# A nanobody against a thioredoxin-like protein from Endogonales

A phenylalanine near the N-terminus is the landmark of this site on a thioredoxin-like protein from Endogonales. The starting nanobody (VHH) wraps around its ring, while also reaching a loop bearing tryptophan and glutamate and a polar patch of strand and helix. The structures and outcomes described here are a prediction model's assessment, and none was measured at the bench.

Target sequence: MSFRDIVRLPILSIFHSPACSKSRATLAILERAIPTAGDPTVPRFRLDVVEYTKQPPTSTQLRLAAQYLGLQGEAVQAMLRPDAPKVRDVDEMIQVVGQDPARLERPIVVDWEGAKAVIGRPPERVEELIRERIEGKDE

Starting nanobody: DVQLQESGGGLVQAGGSLRLSCAASGSLSNLALVGWWRQAPGKEREFVARISDRGRTLLADSVKGRFTISIDSAENTLALQMNRLKPEDTAVYYCFAMLRNDYWGQGTQVTVSS

Co-folded model of the target and the binder:
């Protein structure tokens, strides 16, 4: 096992709720994008499917997701369900999710290496993120 | 589980150089954002450098042109070459990787004196 192995194929995460139709649709779009067109046994990226109510995102993941979404200050509210408590900044958003992970908006998709994220509402928003990953756009 | 260990820190005069290394044990499969962060006294940890997919590197603007990140395949370490060091670079430097957990090394102190 080596450092070289972990930088060879990018990994995307989806913070997923199986009970949410938009989350399921977003996951399906991601799964269909994994096989390489000329060789379906070669994946184009790795996909980490996280049921965030069972394994809550870390504070690091939430900070990076907010940053990648371009959200700061009160705008981080977009990462929370509509009935979640109001928050003033990313630190408060992290506290709200830490108290009750069900308050996280879903689905959130993150390309960690590409520094991109989307909220899959509607699910088709993930298509641009996937296209950027597949076409090898570096940052 | 994964353990990360930094080495190479120390005291250096402004304008000098240091090379940090990070060794890993345990499984590295399914980890992302492998790189270096730093934390100066009284500040939050901040990004320094990482190796992205396809082997490209990304550096924070404050260190571009002065720092280089690389993989030493022979030693299986992640290296941070730091040149033209400034007092503002004084911090604890952390090797970092993540996905479902954060993995931080214990940190290595870099102190740049004027």

Numbering runs sequentially along each chain, without an antibody scheme. Every mutation is in the nanobody, and each trial is compared with the baseline, the best design up to that point.

At the start, nanobody A24, V34, I71 and L78 surround target F3, while CDR1 and CDR3 both lean on target W112. Nanobody R50, R56 and R100 form salt bridges with target E113, D138 and D48, respectively.

## 1. L28->I and D53->R

L28->I with D53->R ranks far lower than the starting design. In CDR1, L28 lies against target M1, S2 and I6. In CDR2, D53 rests on target P10 and pairs with R133, though it also sits near the acidic D138. Arginine reverses that charge, and isoleucine moves a branch closer to the backbone. The model cannot place the variant reliably, so neither effect can be traced.

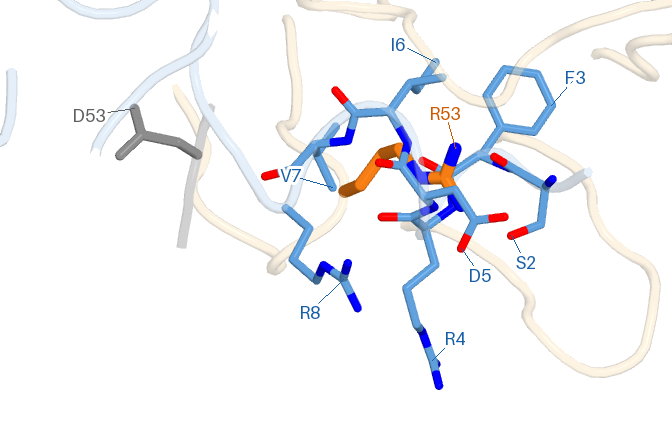
D53->R near target F3, R4 and R8, overlaid on the earlier pose, with the old side chain gray, the new one orange and target residues blue. Throughout, dashed lines are the polar contacts of just the one model drawn; the text goes by what most predictions agree on, which may be fewer bonds.

## 2. D53->R and F96->Y

Combining D53->R with F96->Y is predicted to diminish binding sharply. F96, in CDR3, only grazes target T60, and tyrosine adds a hydroxyl to its ring. Again no dependable pose emerges. Giving up the salt bridge to target R133 may contribute, but the charge reversal is not tested alone.

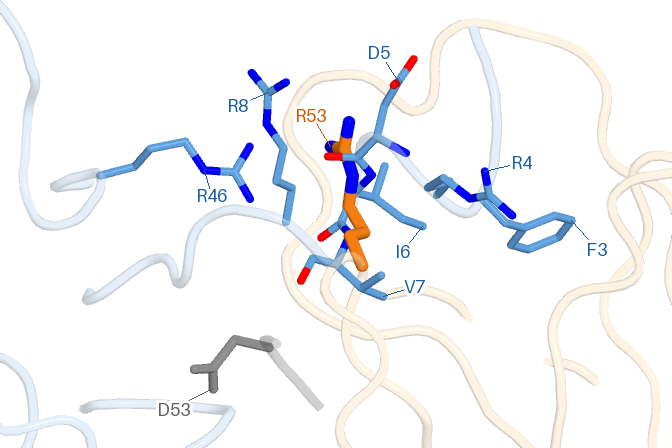
D53->R overlaid on the earlier pose, near target F3, R8 and R46.

## 3. S29->E, V34->M and D53->R

Together, S29->E, V34->M and D53->R rank higher and become the baseline. The nanobody shifts on the target. R53 now lies against target F3, R8 and I11, hydrogen bonds to the backbone of L9, and uses its own backbone to bond with D5 and E113. Its length and hydrogen bond donors may offset the nearby positive charges of target R8 and R46.

In CDR1, M34 keeps valine's contact with target F3 but not with I6. E29 loosens serine's contact with target M1 and just reaches R8 and R46, where a negative charge seems suitable. Nanobody N30 gains a hydrogen bond to target R46. Since D53->R also appears in both earlier trials, its value probably depends on the accompanying mutations.

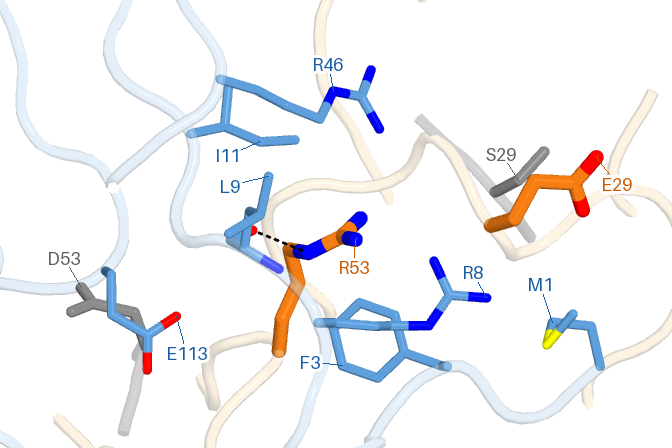
D53->R and S29->E among target M1, R8, L9, I11, R46 and E113, with the old binder overlaid on the new pose.

## 4. G55->P and D102->M

The ranking falls much lower with G55->P and D102->M, and the pose becomes uncertain. In CDR3, D102 lies against target T58 and T60 and hydrogen bonds to the latter, a role methionine fills poorly. G55 makes little contact, but proline could restrict the CDR2 turn. Either change could explain the loss.

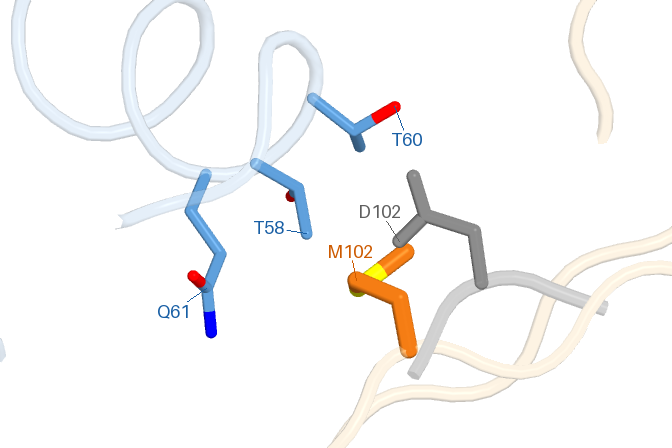
D102->M beside target T58, T60 and Q61.

## 5. F96->Y and L99->T

F96->Y plus L99->T is predicted to boost binding, and both are carried forward. Y96 rests on target T60 as phenylalanine does. Further along CDR3, T99 gives up leucine's packing on target I11 and W112 but keeps the backbone hydrogen bond to Q61.

Nanobody M98 gains contact with target Q61 and E29 gains a backbone bond to target R46, while L33 leaves target W112. A smaller residue at 99 may let the loop settle, though the two mutations cannot be credited separately.

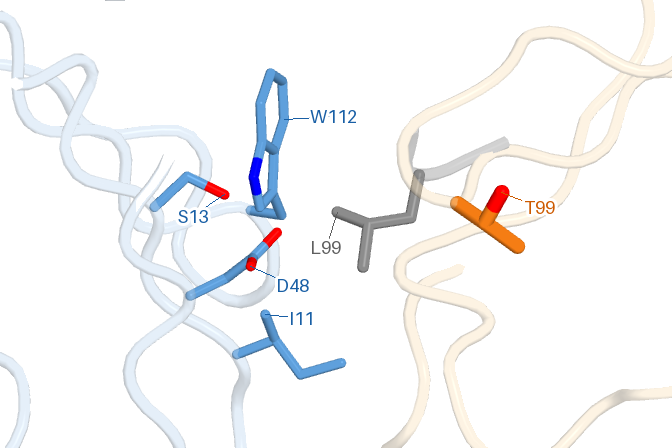
L99->T near target I11, S13, D48 and W112.

## 6. M98->F

M98->F alone is predicted to diminish binding severely. In the baseline, this CDR3 methionine fits against target Q61 and W112. Phenylalanine is also hydrophobic, yet leaves no credible pose. The likely reason is shape: a slender, flexible chain can follow a surface that a rigid ring cannot.

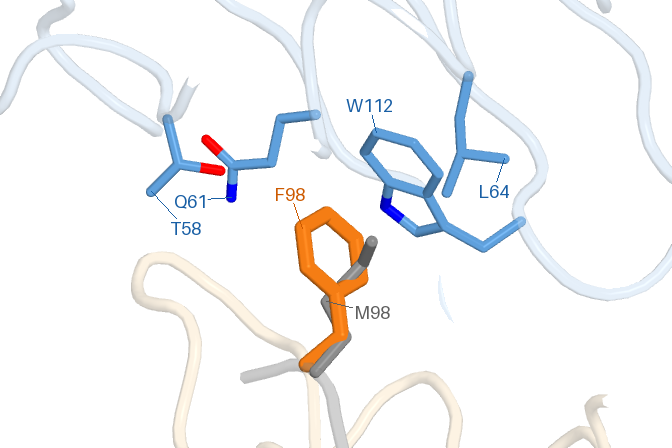
M98->F among target T58, Q61, L64 and W112.

## 7. R56->T, Y96->S and D102->S

With R56->T, Y96->S and D102->S, the design ranks far lower and cannot be positioned with confidence. In CDR2, R56 reaches target D138 and hydrogen bonds to the backbone of G114. Y96 covers target T60, and D102 bonds to both T58 and T60. All three replacements are shorter and may fall short of these partners.

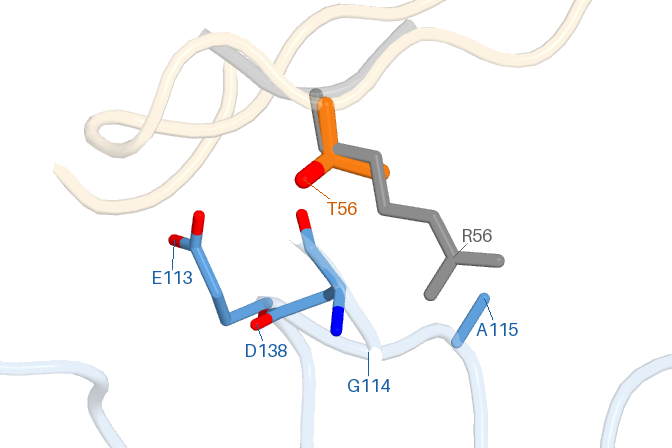
R56->T overlaid on the earlier pose, beside target E113, G114 and D138.

## 8. R54->P, G55->N and N101->G

A large drop in predicted binding follows R54->P, G55->N and N101->G. In CDR2, R54 packs against target P10 and E113 and bonds to E113 through its backbone. Proline lacks the amide hydrogen that such a bond would normally use. G55 and CDR3's N101 only brush the target, but exchanging glycines can alter loop shape. No reliable pose is available to distinguish these possibilities.

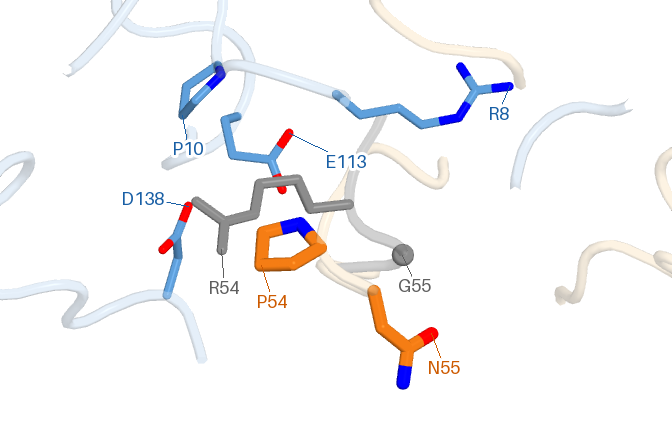
R54->P and G55->N overlaid on the earlier pose, near target R8, P10, E113 and D138.

## 9. A32->R, R56->K and D102->S

The combination of A32->R, R56->K and D102->S ranks much lower, with its placement unresolved. The small A32 in CDR1 sits against target W112, where arginine may not fit. K56 keeps the positive charge near target D138 but has less reach, and S102 removes the carboxylate facing target T58 and T60.

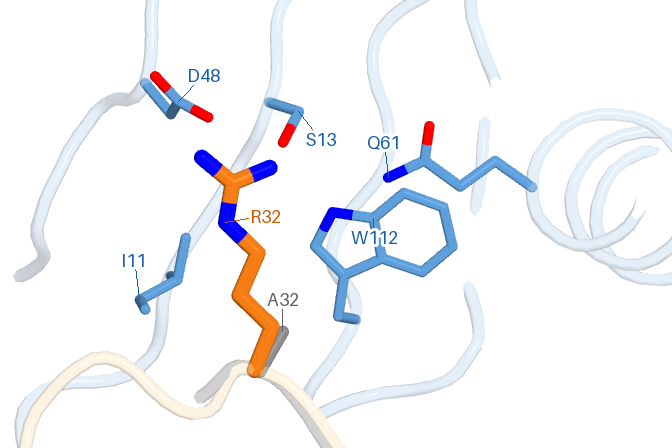
A32->R overlaid on the earlier pose, among target I11, D48, Q61 and W112.

## 10. L31->V

L31->V is predicted to boost binding and joins the baseline. Leucine and valine at this CDR1 position both make only glancing contact with target I11. The gains appear next door: nanobody A32 now packs against target I11, and L33 returns to target W112, although R56 loses its packing on target G114. This single mutation suggests that trimming a side chain can help its neighbors seat themselves.

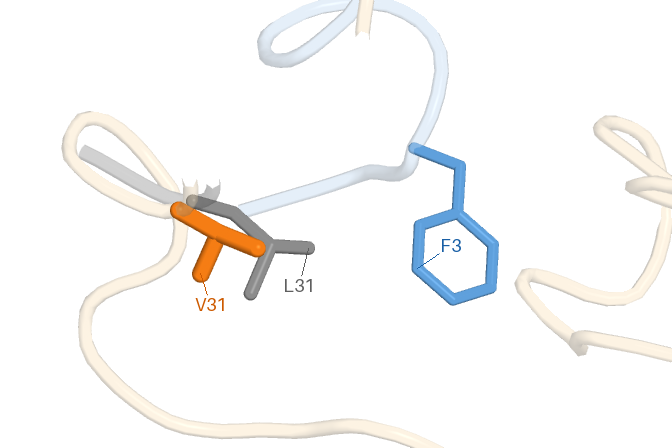
L31->V shown with target F3.

## 11. R53->Y, R54->Y and Y96->V

R53->Y, R54->Y and Y96->V together rank far lower and yield no trustworthy pose. In the baseline, the two arginines lie along target L9, P10 and I11, and both bond to target E113 through their backbones. Adjacent aromatic rings may be too rigid for that arrangement. Valine also removes the ring resting on target T60.

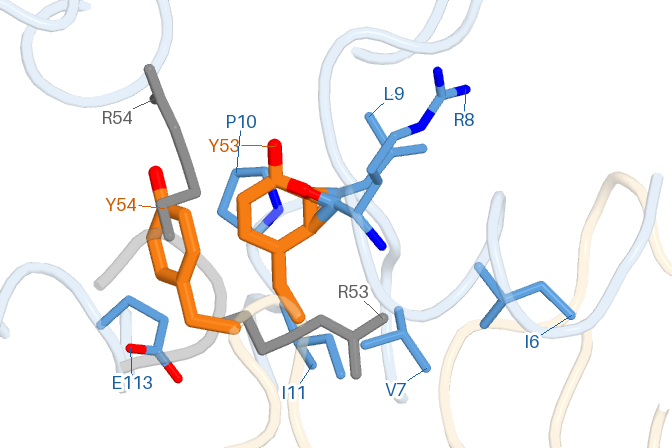
R53->Y and R54->Y beside target R8, L9, P10, I11 and E113.

## 12. R50->N and R54->D

Predicted binding diminishes greatly with R50->N and R54->D, both in CDR2. R50 hydrogen bonds to the backbone of target W112 and E113, whereas N50 merely skims L64 and Y68. D54 loses arginine's packing on target P10 and E113 and puts a negative charge near that glutamate.

Nanobody S52 and R53 also lose their hydrogen bonds to target E113. The network around this residue appears to unravel, and new framework contacts with target T60 and R63 do not compensate.

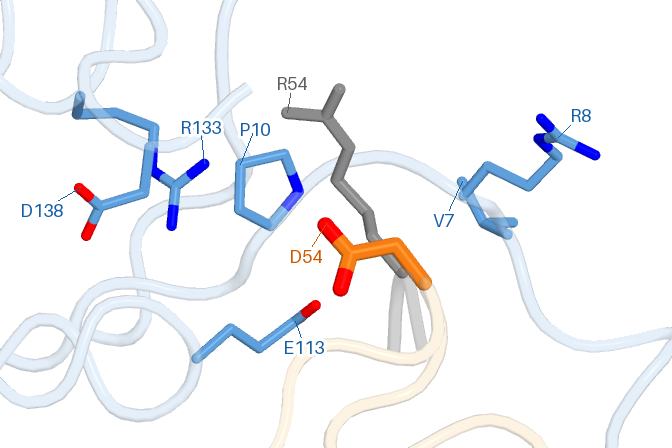
R54->D near target P10, E113, R133 and D138.

## 13. G26->L, R56->I and Y96->H

The variant carrying G26->L, R56->I and Y96->H ranks far lower, with no settled pose. In the current baseline, R56 forms a salt bridge with target D138 and a hydrogen bond to its backbone, neither of which an isoleucine side chain can supply. L26 adds bulk to CDR1 near target M1, and H96 offers target T60 a smaller, more polar ring. Their separate effects are unknown.

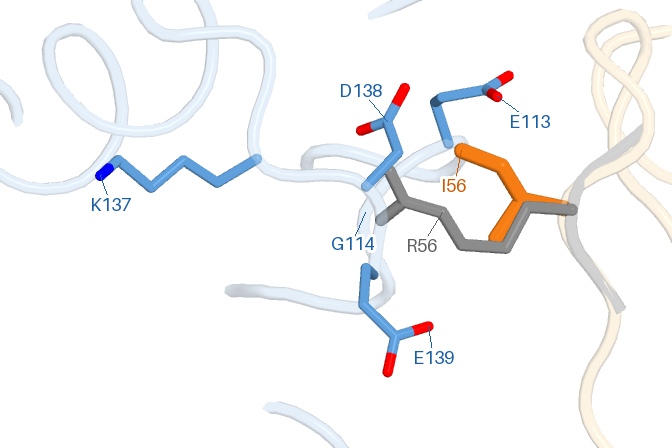
R56->I overlaid on the earlier pose, near target E113, D138 and E139.

## 14. L33->Y, R56->D and N101->W

L33->Y, R56->D and N101->W are together predicted to diminish binding heavily. Aspartate would face target D138 with a like charge in place of a salt bridge. Y33 enlarges the CDR1 residue against target W112, and W101 brings a large ring near target Q55 and T58. Repulsion and crowding are both plausible, but the pose is too uncertain to show either.

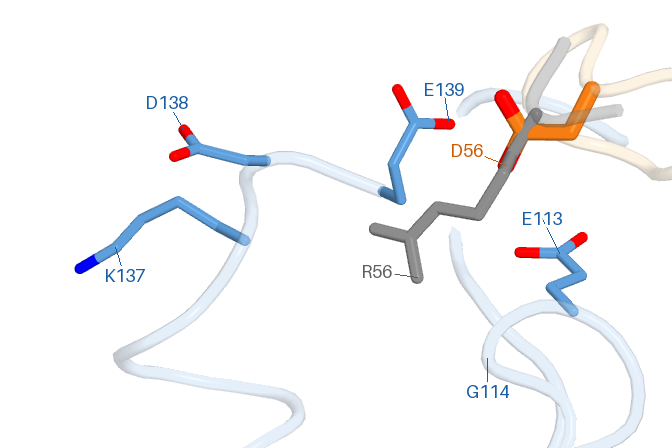
R56->D near target E113, K137, D138 and E139.

## 15. S52->I and R53->M

Making CDR2 more hydrophobic through S52->I and R53->M ranks much lower. I52 still touches target E113 but lacks serine's hydrogen bond. M53 rests on target P10, giving up arginine's contacts with L9, I11 and E113. Nanobody R54 also leaves target P10 and E113. Nonpolar contact seems a poor substitute for hydrogen bonding here.

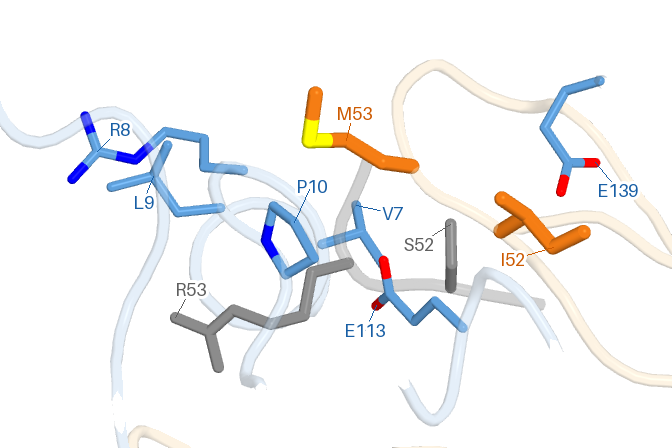
R53->M and S52->I near target L9, P10 and E113, with the old binder overlaid on the new pose.

## 16. M34->V and R53->N

The pair M34->V and R53->N brings a steep fall in predicted binding. The restored V34 still packs against target F3. N53 hydrogen bonds to the backbone of target V7 and L9, but loses arginine's contacts with I11 and E113.

Nanobody R54 trades its backbone bond to target E113 for a salt bridge, and R56 loses its packing and hydrogen bond at target D138. The shorter residue at 53 may draw CDR2 out of position, although the reversion at 34 could also matter.

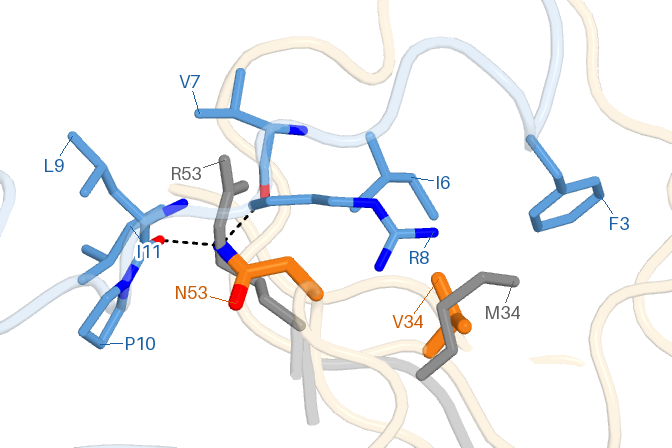
R53->N and M34->V near target F3, I6, V7, L9 and I11.

## 17. N101->L

N101->L leaves the ranking essentially level, and the baseline keeps asparagine. Both side chains only graze target Q55 and T58, which may explain why swapping polar for nonpolar matters so little.

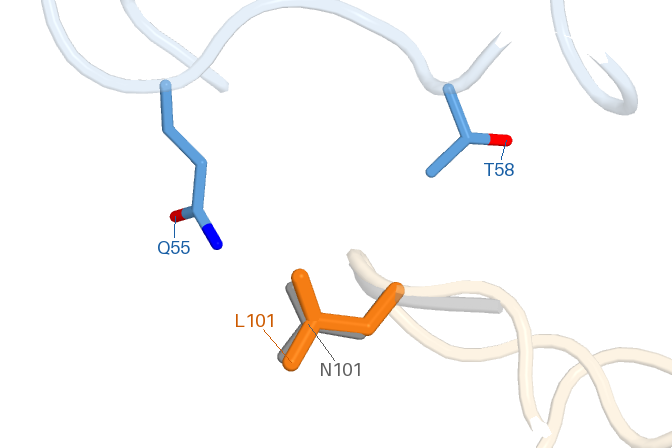
N101->L beside target Q55 and T58.

## The best design

The design from trial 10 is the best overall. It carries S29->E, L31->V, V34->M, D53->R, F96->Y and L99->T, ranks far higher than the start, and has a confidently predicted interface.

Final nanobody: DVQLQESGGGLVQAGGSLRLSCAASGSLENVALMGWWRQAPGKEREFVARISRRGRTLLADSVKGRFTISIDSAENTLALQMNRLKPEDTAVYYCYAMTRNDYWGQGTQVTVSS

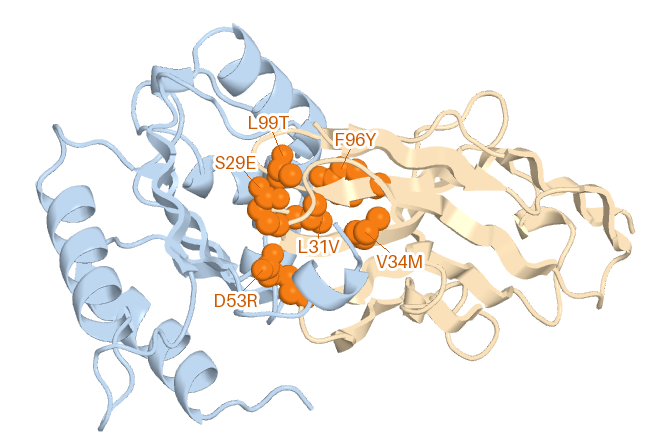
The whole final complex, with the target pale blue, the nanobody pale orange and side chains that differ from the start as orange spheres.

## What this target wants

The predictions favor hydrophobic cover for target F3, supplied by nanobody A24, L28, M34 and I71. Around target I11 and W112, they favor small or flexible side chains: A32, L33 and M98, with the compact V31 and T99 alongside. Single mutations give the firmest evidence, supporting valine over leucine at 31 and methionine over phenylalanine at 98.

The favored CDR2 is polar and rich in arginine. Nanobody R50, S52 and the backbones of R53 and R54 hydrogen bond with target E113. R53, best kept together with E29 and M34, also reaches target L9 and I11, while R56 pairs with target D138. In CDR3, the best model has Y96 on target T60, the acidic D102 bonding to target T58 and T60, and R100, never varied, pairing with target D48. Nanobody position 101 accepts asparagine or leucine.

The predictions argue against a phenyl ring at nanobody position 98. More tentatively, because these changes come in combinations, they disfavor acids at 54 or 56, proline in CDR2, added bulk at 32 or 33, and replacements that remove the hydrogen bonding of 50, 52, 53, 56 or 102.